# Refining an antibody Fv against a Tetragenococcus DUF1659 protein

The starting design was an antibody Fv, with a heavy chain (HC) and a light chain (LC), modelled against a DUF1659 domain-containing protein from Tetragenococcus. All structures and binding effects described here were computed, and none is an experimental result.

Target: MKNLENTKLTVELSQPGEDKTIKKNFNDVISEPNEAAVLALGETMANLAPAENELALVTEKVEYSHVQDAEEIVE

Starting design: VH: QVQLVQSGAEVKKPGASVKVSCKASGYTSTNAFMHWVRQAPGQGLEWMGETFLDYGIGTYNEKFKGKATMTRDTSTSTAYMELSSLRSEDTAVYYCTIIIYTKEQSSYWGQGTLVTVSS VL: DIVMTQTPLSLSVTPGQPASISCRSSQSVQLFPGVQMLEWYLQKPGQSPKLLIYKGSNRASGVPDRFSGSGSGTDFTLKISRVEAEDVGVYYCFQNLESPATFGQGTKLEIK

In silico complex, binder last:
Amino acid sequence: MKNLENTKLTVELSQPGEDKTIKKNFNDVISEPNEAAVLALGETMANLAPAENELALVTEKVEYSHVQDAEEIVE
Amino acid sequence: QVQLVQSGAEVKKPGASVKVSCKASGYTSTNAFMHWVRQAPGQGLEWMGETFLDYGIGTYNEKFKGKATMTRDTSTSTAYMELSSLRSEDTAVYYCTIIIYTKEQSSYWGQGTLVTVSS
Amino acid sequence: DIVMTQTPLSLSVTPGQPASISCRSSQSVQLFPGVQMLEWYLQKPGQSPKLLIYKGSNRASGVPDRFSGSGSGTDFTLKISRVEAEDVGVYYCFQNLESPATFGQGTKLEIK
Repeated sequence: MKNLENTKLTVELSQPGEDKTIKKNFNDVISEPNEAAVLALGETMANLAPAENELALVTEKVEYSHVQDAEEIVE
Repeated sequence: QVQLVQSGAEVKKPGASVKVSCKASGYTSTNAFMHWVRQAPGQGLEWMGETFLDYGIGTYNEKFKGKATMTRDTSTSTAYMELSSLRSEDTAVYYCTIIIYTKEQSSYWGQGTLVTVSS
Repeated sequence: DIVMTQTPLSLSVTPGQPASISCRSSQSVQLFPGVQMLEWYLQKPGQSPKLLIYKGSNRASGVPDRFSGSGSGTDFTLKISRVEAEDVGVYYCFQNLESPATFGQGTKLEIK
């Protein structure tokens, strides 16, 4: 049985003159979002930044587990 | 002018479900997040989860995964919070609130919905 | 989870006197320098919460200038320069840097 355990989105924003991005995490996302929704989320977070920061990317990390079916074992 | 109007108070028995509605009007921004917050009698505020309204992305507080389900009907501008397998400790006022992330952040709250769970 | 700790949990203030409420987070709530994902709310008796301060120090629209927020990283303060009768209620700090978003325990302000 395959179980969706977790979906995490990390919005990365660029900083002028910096190699490092600034990251905002969204843990425990309910469902697998489509690409347009993910990018819109990223742009919304970029609105919080100083005007010179831009959306660099959004990373999606999905975790599944695979477990043996225990439902057929009564007791 | 943003208004959030929630459904009326509910009395439920343990094990039942309840579906709280939150109708949003007057907002035009695509940068809106709806949050659900509960407050047990005499207690503080507890964050339950959020939805990125026009795009359907939602995150839950892990405490409420499997307990709460957030949905919306865009045709009526109405969001819903369904709580399943109710227990007496789920007795609380449930709020919907919208946070809009523009240059000047704004926040709007529904009036709250009391859900009472008793034998 | 980021734990938000408010002190004091209650205070009693003579009208016209200042009040100060502290909020400490277990981790930094800074997204950018000058952008703290920290908000202050007031819940007046029998009402829904209302936003007072966003991003650590910005007053929300319609909030009187006697309210001010300050701090960065993990230590934040809400100040009321001259408490008025309508300021009675419970004040909450709130972080939305990391999911789950979390509230402080609340600080009840009363008039003595």

Numbering runs sequentially along each chain, without an antibody numbering scheme. HC F33, F52, Y55 and Y101 lay along a target helix spanning A37 to L48, while HC I57 nestled among target L9, V29, P33, A37 and L41. LC L31 and F32 reached between the helix end and the target's strands, and LC N96 and L97 hydrogen-bonded to target K24. Each round was compared with the reference, the best design up to that point.

## Round 1: HC K103P

For HC K103P, the binding prediction was essentially unchanged. The CDR-H3 lysine had no steady contact, and proline only grazed target N47, while HC Y101 lost contact with target T44. This peripheral position seemed to need neither charge nor flexibility. The starting design remained the reference.

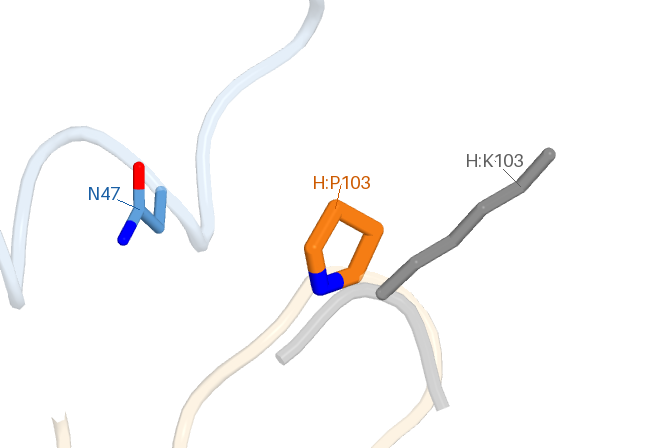
HC K103P beside target N47, with the old side chain gray, the new one orange and the target blue. These views use one predicted model apiece and draw its polar contacts as dashes; the text goes by what most predictions agree on, which may be fewer bonds.

## Round 2: HC I57L

The HC I57L variant's predicted engagement with the target held steady. Leucine kept all of isoleucine's hydrophobic partners and added target V38, while HC Y55 reached target A36. The pocket apparently accepted either isomer, and the mutation was not kept.

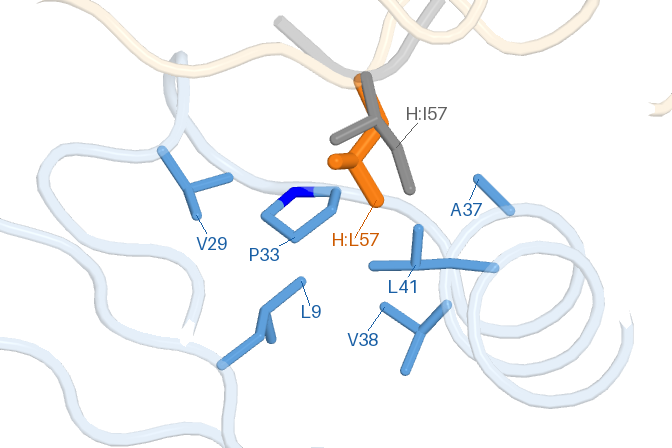
HC I57L among target L9, V29, P33, A37, V38 and L41.

## Round 3: HC G58D

HC G58D seemed to leave modelled complex formation unaffected. Aspartate preserved the main-chain hydrogen bond to target I30 and added contact and a hydrogen bond with target S31, as HC G56 also bonded to that serine. Exposed hydrogen bonds compete with water, which may explain the lack of gain. The reference stood.

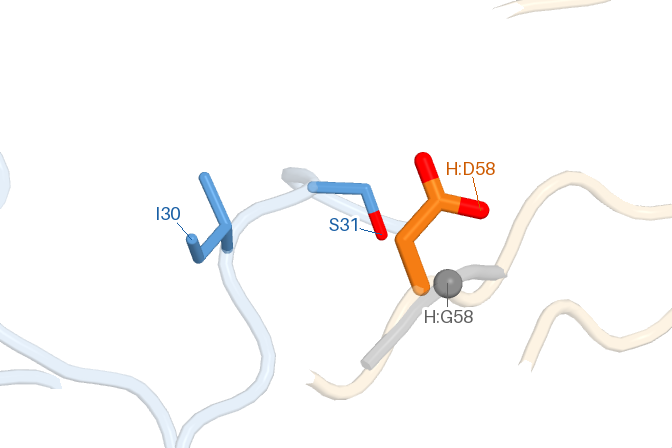
HC G58D next to target I30 and S31.

## Round 4: LC N96T

With LC N96T introduced, binding was expected to stay about the same. Asparagine and threonine both made a backbone hydrogen bond with target K24, so the asparagine side chain appeared dispensable. The mutation was set aside.

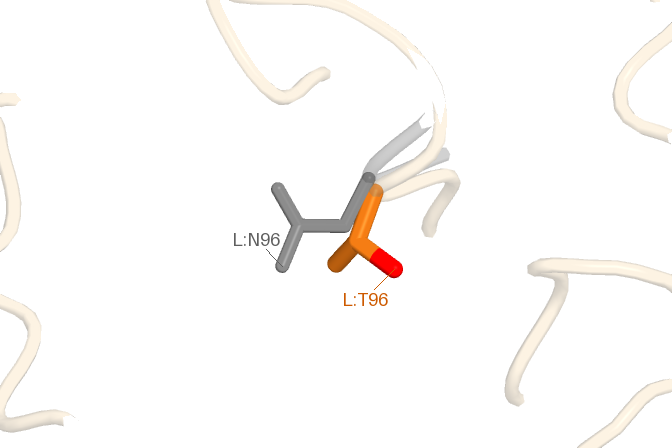
LC N96T, with no target residue close enough to draw.

## Round 5: LC K55E

The prediction for LC K55E was on a par with the reference. Lysine and glutamate each only brushed target L48, which probably left the charge reversal little to act on. Elsewhere, HC K65 gained a hydrogen bond to the target E5 backbone and HC Y101 left target T44. Lysine stayed.

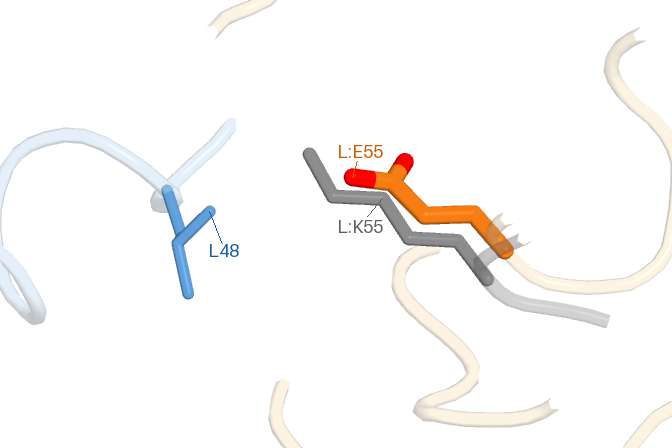
LC K55E near target L48.

## Round 6: HC G58L and LC F32G

With HC G58L and LC F32G together, predicted engagement strengthened. HC L58 kept the main-chain bond to target I30 and added nonpolar contact with it. LC F32 had rested against target L13, I22, A49 and P50, whereas glycine only skimmed target I22 and N53. However, LC L31 now reached target A49, and LC V35 reached A49 and P50, although LC L97 lost its bond to target K24.

Removing the ring may have let CDR-L1 settle differently, or the new leucine may have supplied the gain. Neither mutation was tested alone, and both entered the new reference.

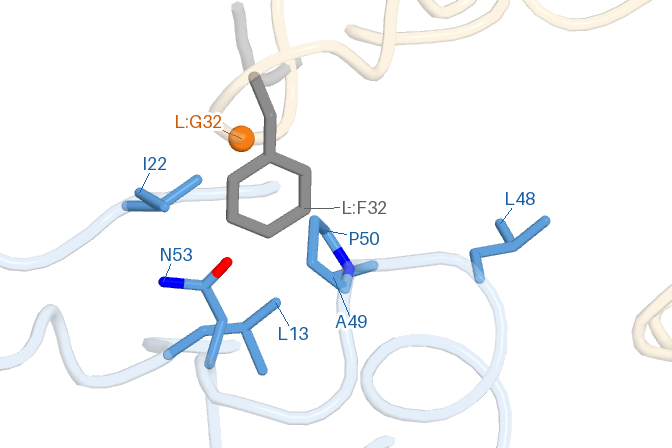
LC F32G with target L13, I22, L48, A49, P50 and N53.

## Round 7: HC F52W and LC N96S

HC F52W with LC N96S appeared to disfavor the modelled complex. Tryptophan touched target A40 and L41 as phenylalanine had, and serine kept the bond to target K24. LC L97 regained its hydrogen bond, but HC F33 lost target M45 and LC K55 lost its contact against target L48. The larger ring may have disturbed the fit along the helix, though serine could not be ruled out. Both were dropped.

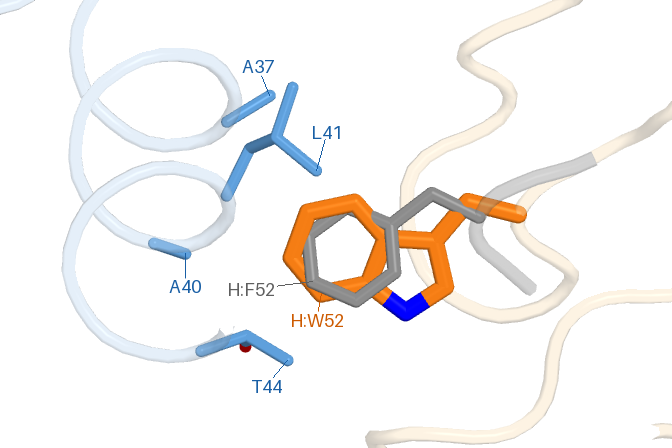
HC F52W facing target A37, A40, L41 and T44.

## Round 8: HC F33Y

On introducing HC F33Y, binding was predicted to weaken. Phenylalanine had lain against target L41 and M45; tyrosine kept L41 but traded M45 for T44. The added hydroxyl probably suited this hydrophobic helix face poorly, and the return of the LC L97 bond did not compensate. Phenylalanine was retained.

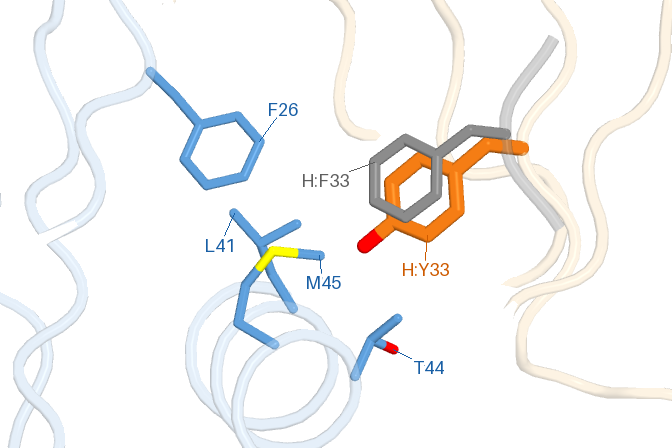
HC F33Y with target F26, L41, T44 and M45.

## Round 9: HC Y101R and LC V35P

For HC Y101R with LC V35P, computed binding fell below the reference. Tyrosine had covered target T44, M45 and L48, while arginine hardly reached T44. Proline exchanged valine's contacts with target A49 and P50 for L48. LC P33 gained target I22, but LC L31 lost L48 and A49, and LC K55 lost a hydrogen bond to the L48 backbone. Either uncovering the helix or reshaping CDR-L1 could have been costly, and neither mutation was kept.

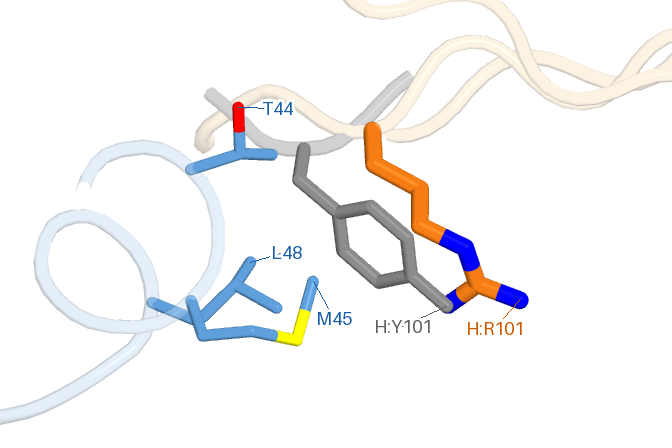
HC Y101R beside target T44, M45 and L48.

## Round 10: HC T59W and LC E98F

The variant carrying HC T59W and LC E98F was expected to engage the target much as the reference did. Tryptophan added target F26 to threonine's V29 contact, though HC I57 lost V29. Phenylalanine gave up glutamate's hydrogen bonds to target N25 and N27 and found no steady partner. Gains and losses may have cancelled, or each may have mattered little. The reference stood.

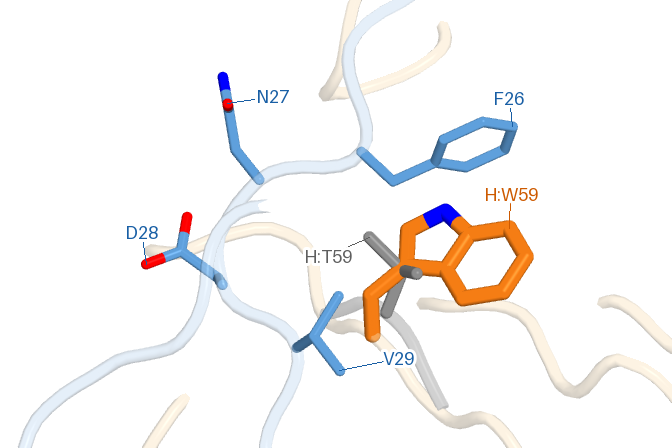
HC T59W near target F26, N27, D28 and V29.

## Round 11: LC S99V

LC S99V seemed to work against complex formation in the model. Serine had touched target F26 and N27 and made a backbone hydrogen bond with N27; valine kept only the N27 contact. HC Y60 also lost a main-chain bond to target D28. The branched side chain may have crowded this stretch of the target, and it was discarded.

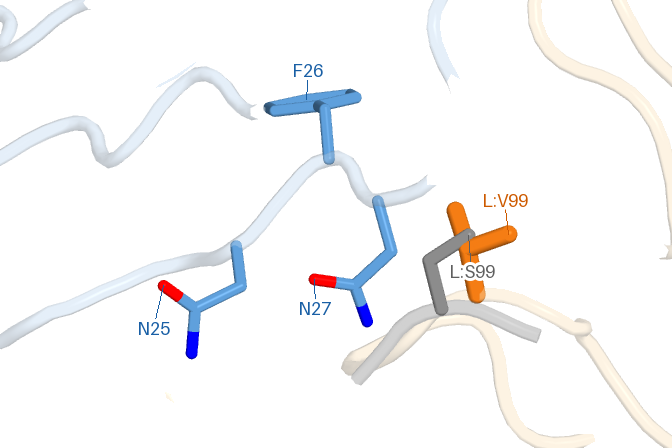
LC S99V alongside target N25, F26 and N27.

## Round 12: HC F33W and HC Y55K

When HC F33W and HC Y55K were introduced, predicted binding weakened sharply. The original rings had covered target L41 and M45, and A37 and A40, respectively. The variant could not be placed reliably on the target, so its contacts were unknown. Extra bulk at HC 33 would echo the trouble with tyrosine, but a charge facing the alanines could also have been responsible. Both were rejected.

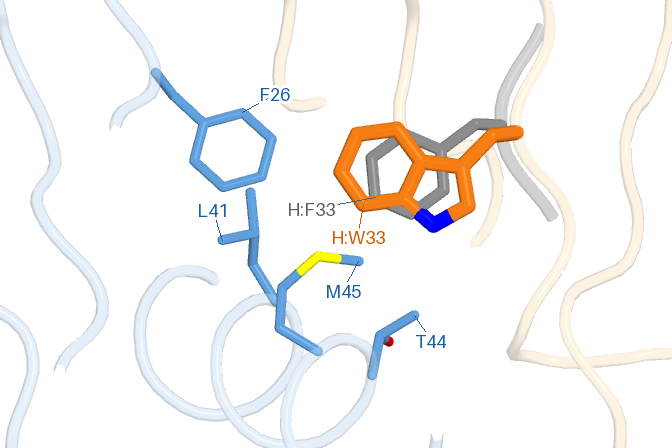
HC F33W with target F26, L41, T44 and M45.

## Round 13: LC S99G

The binding prediction for LC S99G roughly matched the reference. Glycine gave up serine's contact with target F26 and its hydrogen bond, remaining only loosely near N27. Since valine had also lost those interactions, its penalty more likely came from bulk or branching. Serine stayed.

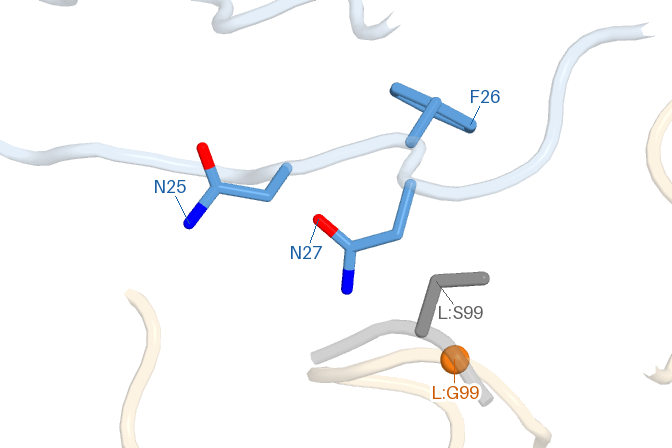
LC S99G alongside target N25, F26 and N27.

## Round 14: LC L31W

The LC L31W variant's predicted engagement intensified. Leucine had touched target L13, I22, K24, L48 and A49. Tryptophan kept these, added V11, K23 and M45, and hydrogen-bonded to the M45 backbone. The indole apparently filled the groove between strands and helix more completely, and its NH offered a donor that leucine lacks. The LC L97 bond returned too, but it had also done so in weaker variants. This became the reference.

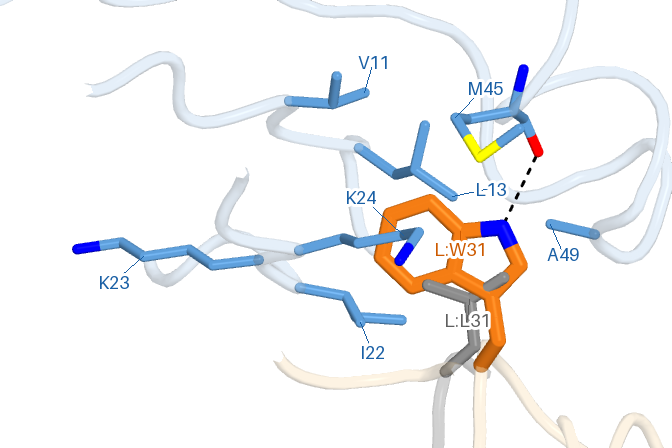
LC L31W among target V11, L13, I22, K23, K24, M45 and A49.

## Round 15: LC M37F

LC M37F appeared to favor the modelled complex. Methionine had contacted only target L48, whereas phenylalanine bridged L48 and K24, which LC L97 now also leaned against. A rigid ring probably suited the leucine and the aliphatic stem of the lysine. The gain came despite LC V35 losing target A49 and LC S99 losing its close fit against target F26 and N27. The mutation was kept.

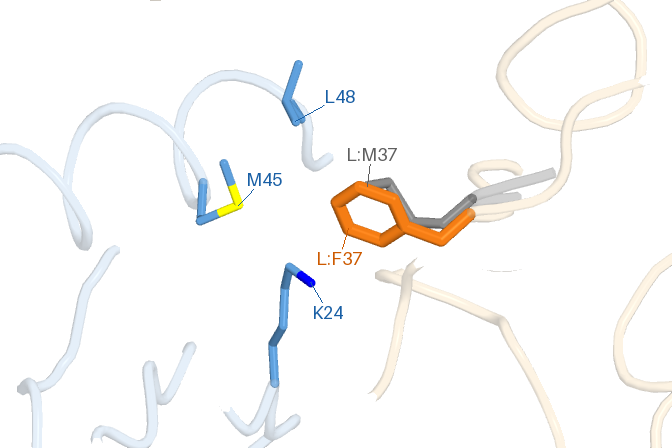
LC M37F with target K24, M45 and L48.

## The best design

The best design carried HC G58L with LC L31W, F32G and M37F. It was predicted to bind far better than the start, with a confidently modelled interface.

Final design: VH: QVQLVQSGAEVKKPGASVKVSCKASGYTSTNAFMHWVRQAPGQGLEWMGETFLDYGILTYNEKFKGKATMTRDTSTSTAYMELSSLRSEDTAVYYCTIIIYTKEQSSYWGQGTLVTVSS VL: DIVMTQTPLSLSVTPGQPASISCRSSQSVQWGPGVQFLEWYLQKPGQSPKLLIYKGSNRASGVPDRFSGSGSGTDFTLKISRVEAEDVGVYYCFQNLESPATFGQGTKLEIK

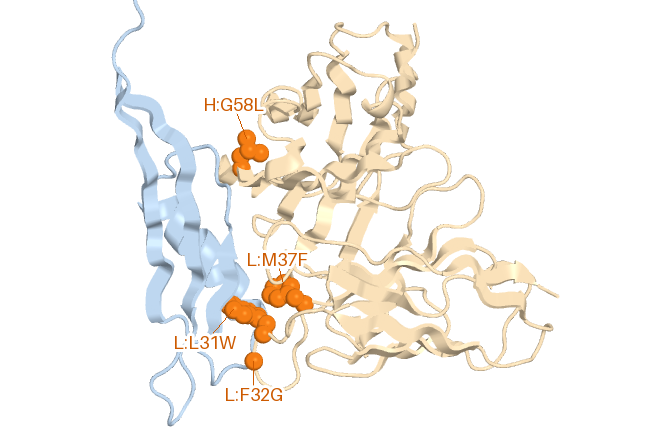
The final complex, with the target pale blue, the binder pale orange and the mutated side chains as orange spheres.

## What this target wants from a binder

The predictions favored aromatic side chains where the target's helix meets its strands: tryptophan at LC 31 to fill the groove and bond to the M45 backbone, and phenylalanine at LC 37 to span target K24 and L48. Leucine at HC 58 and glycine at LC 32 were supported only as a pair.

Along the helix, they favored keeping HC F33, F52, Y55 and Y101, with isoleucine or leucine at HC 57. The clearest evidence was at HC 33, where even an added hydroxyl hurt. Larger rings at HC 33 or 52, positive charges at HC 55 or 101, and proline at LC 35 all appeared in weaker designs, though only in paired mutations.

Backbone hydrogen bonds along target K24 to I30 completed the interface. There the predictions favored a small residue at LC 99, serine or glycine over valine, while extra polar contacts around target S31 brought no clear gain.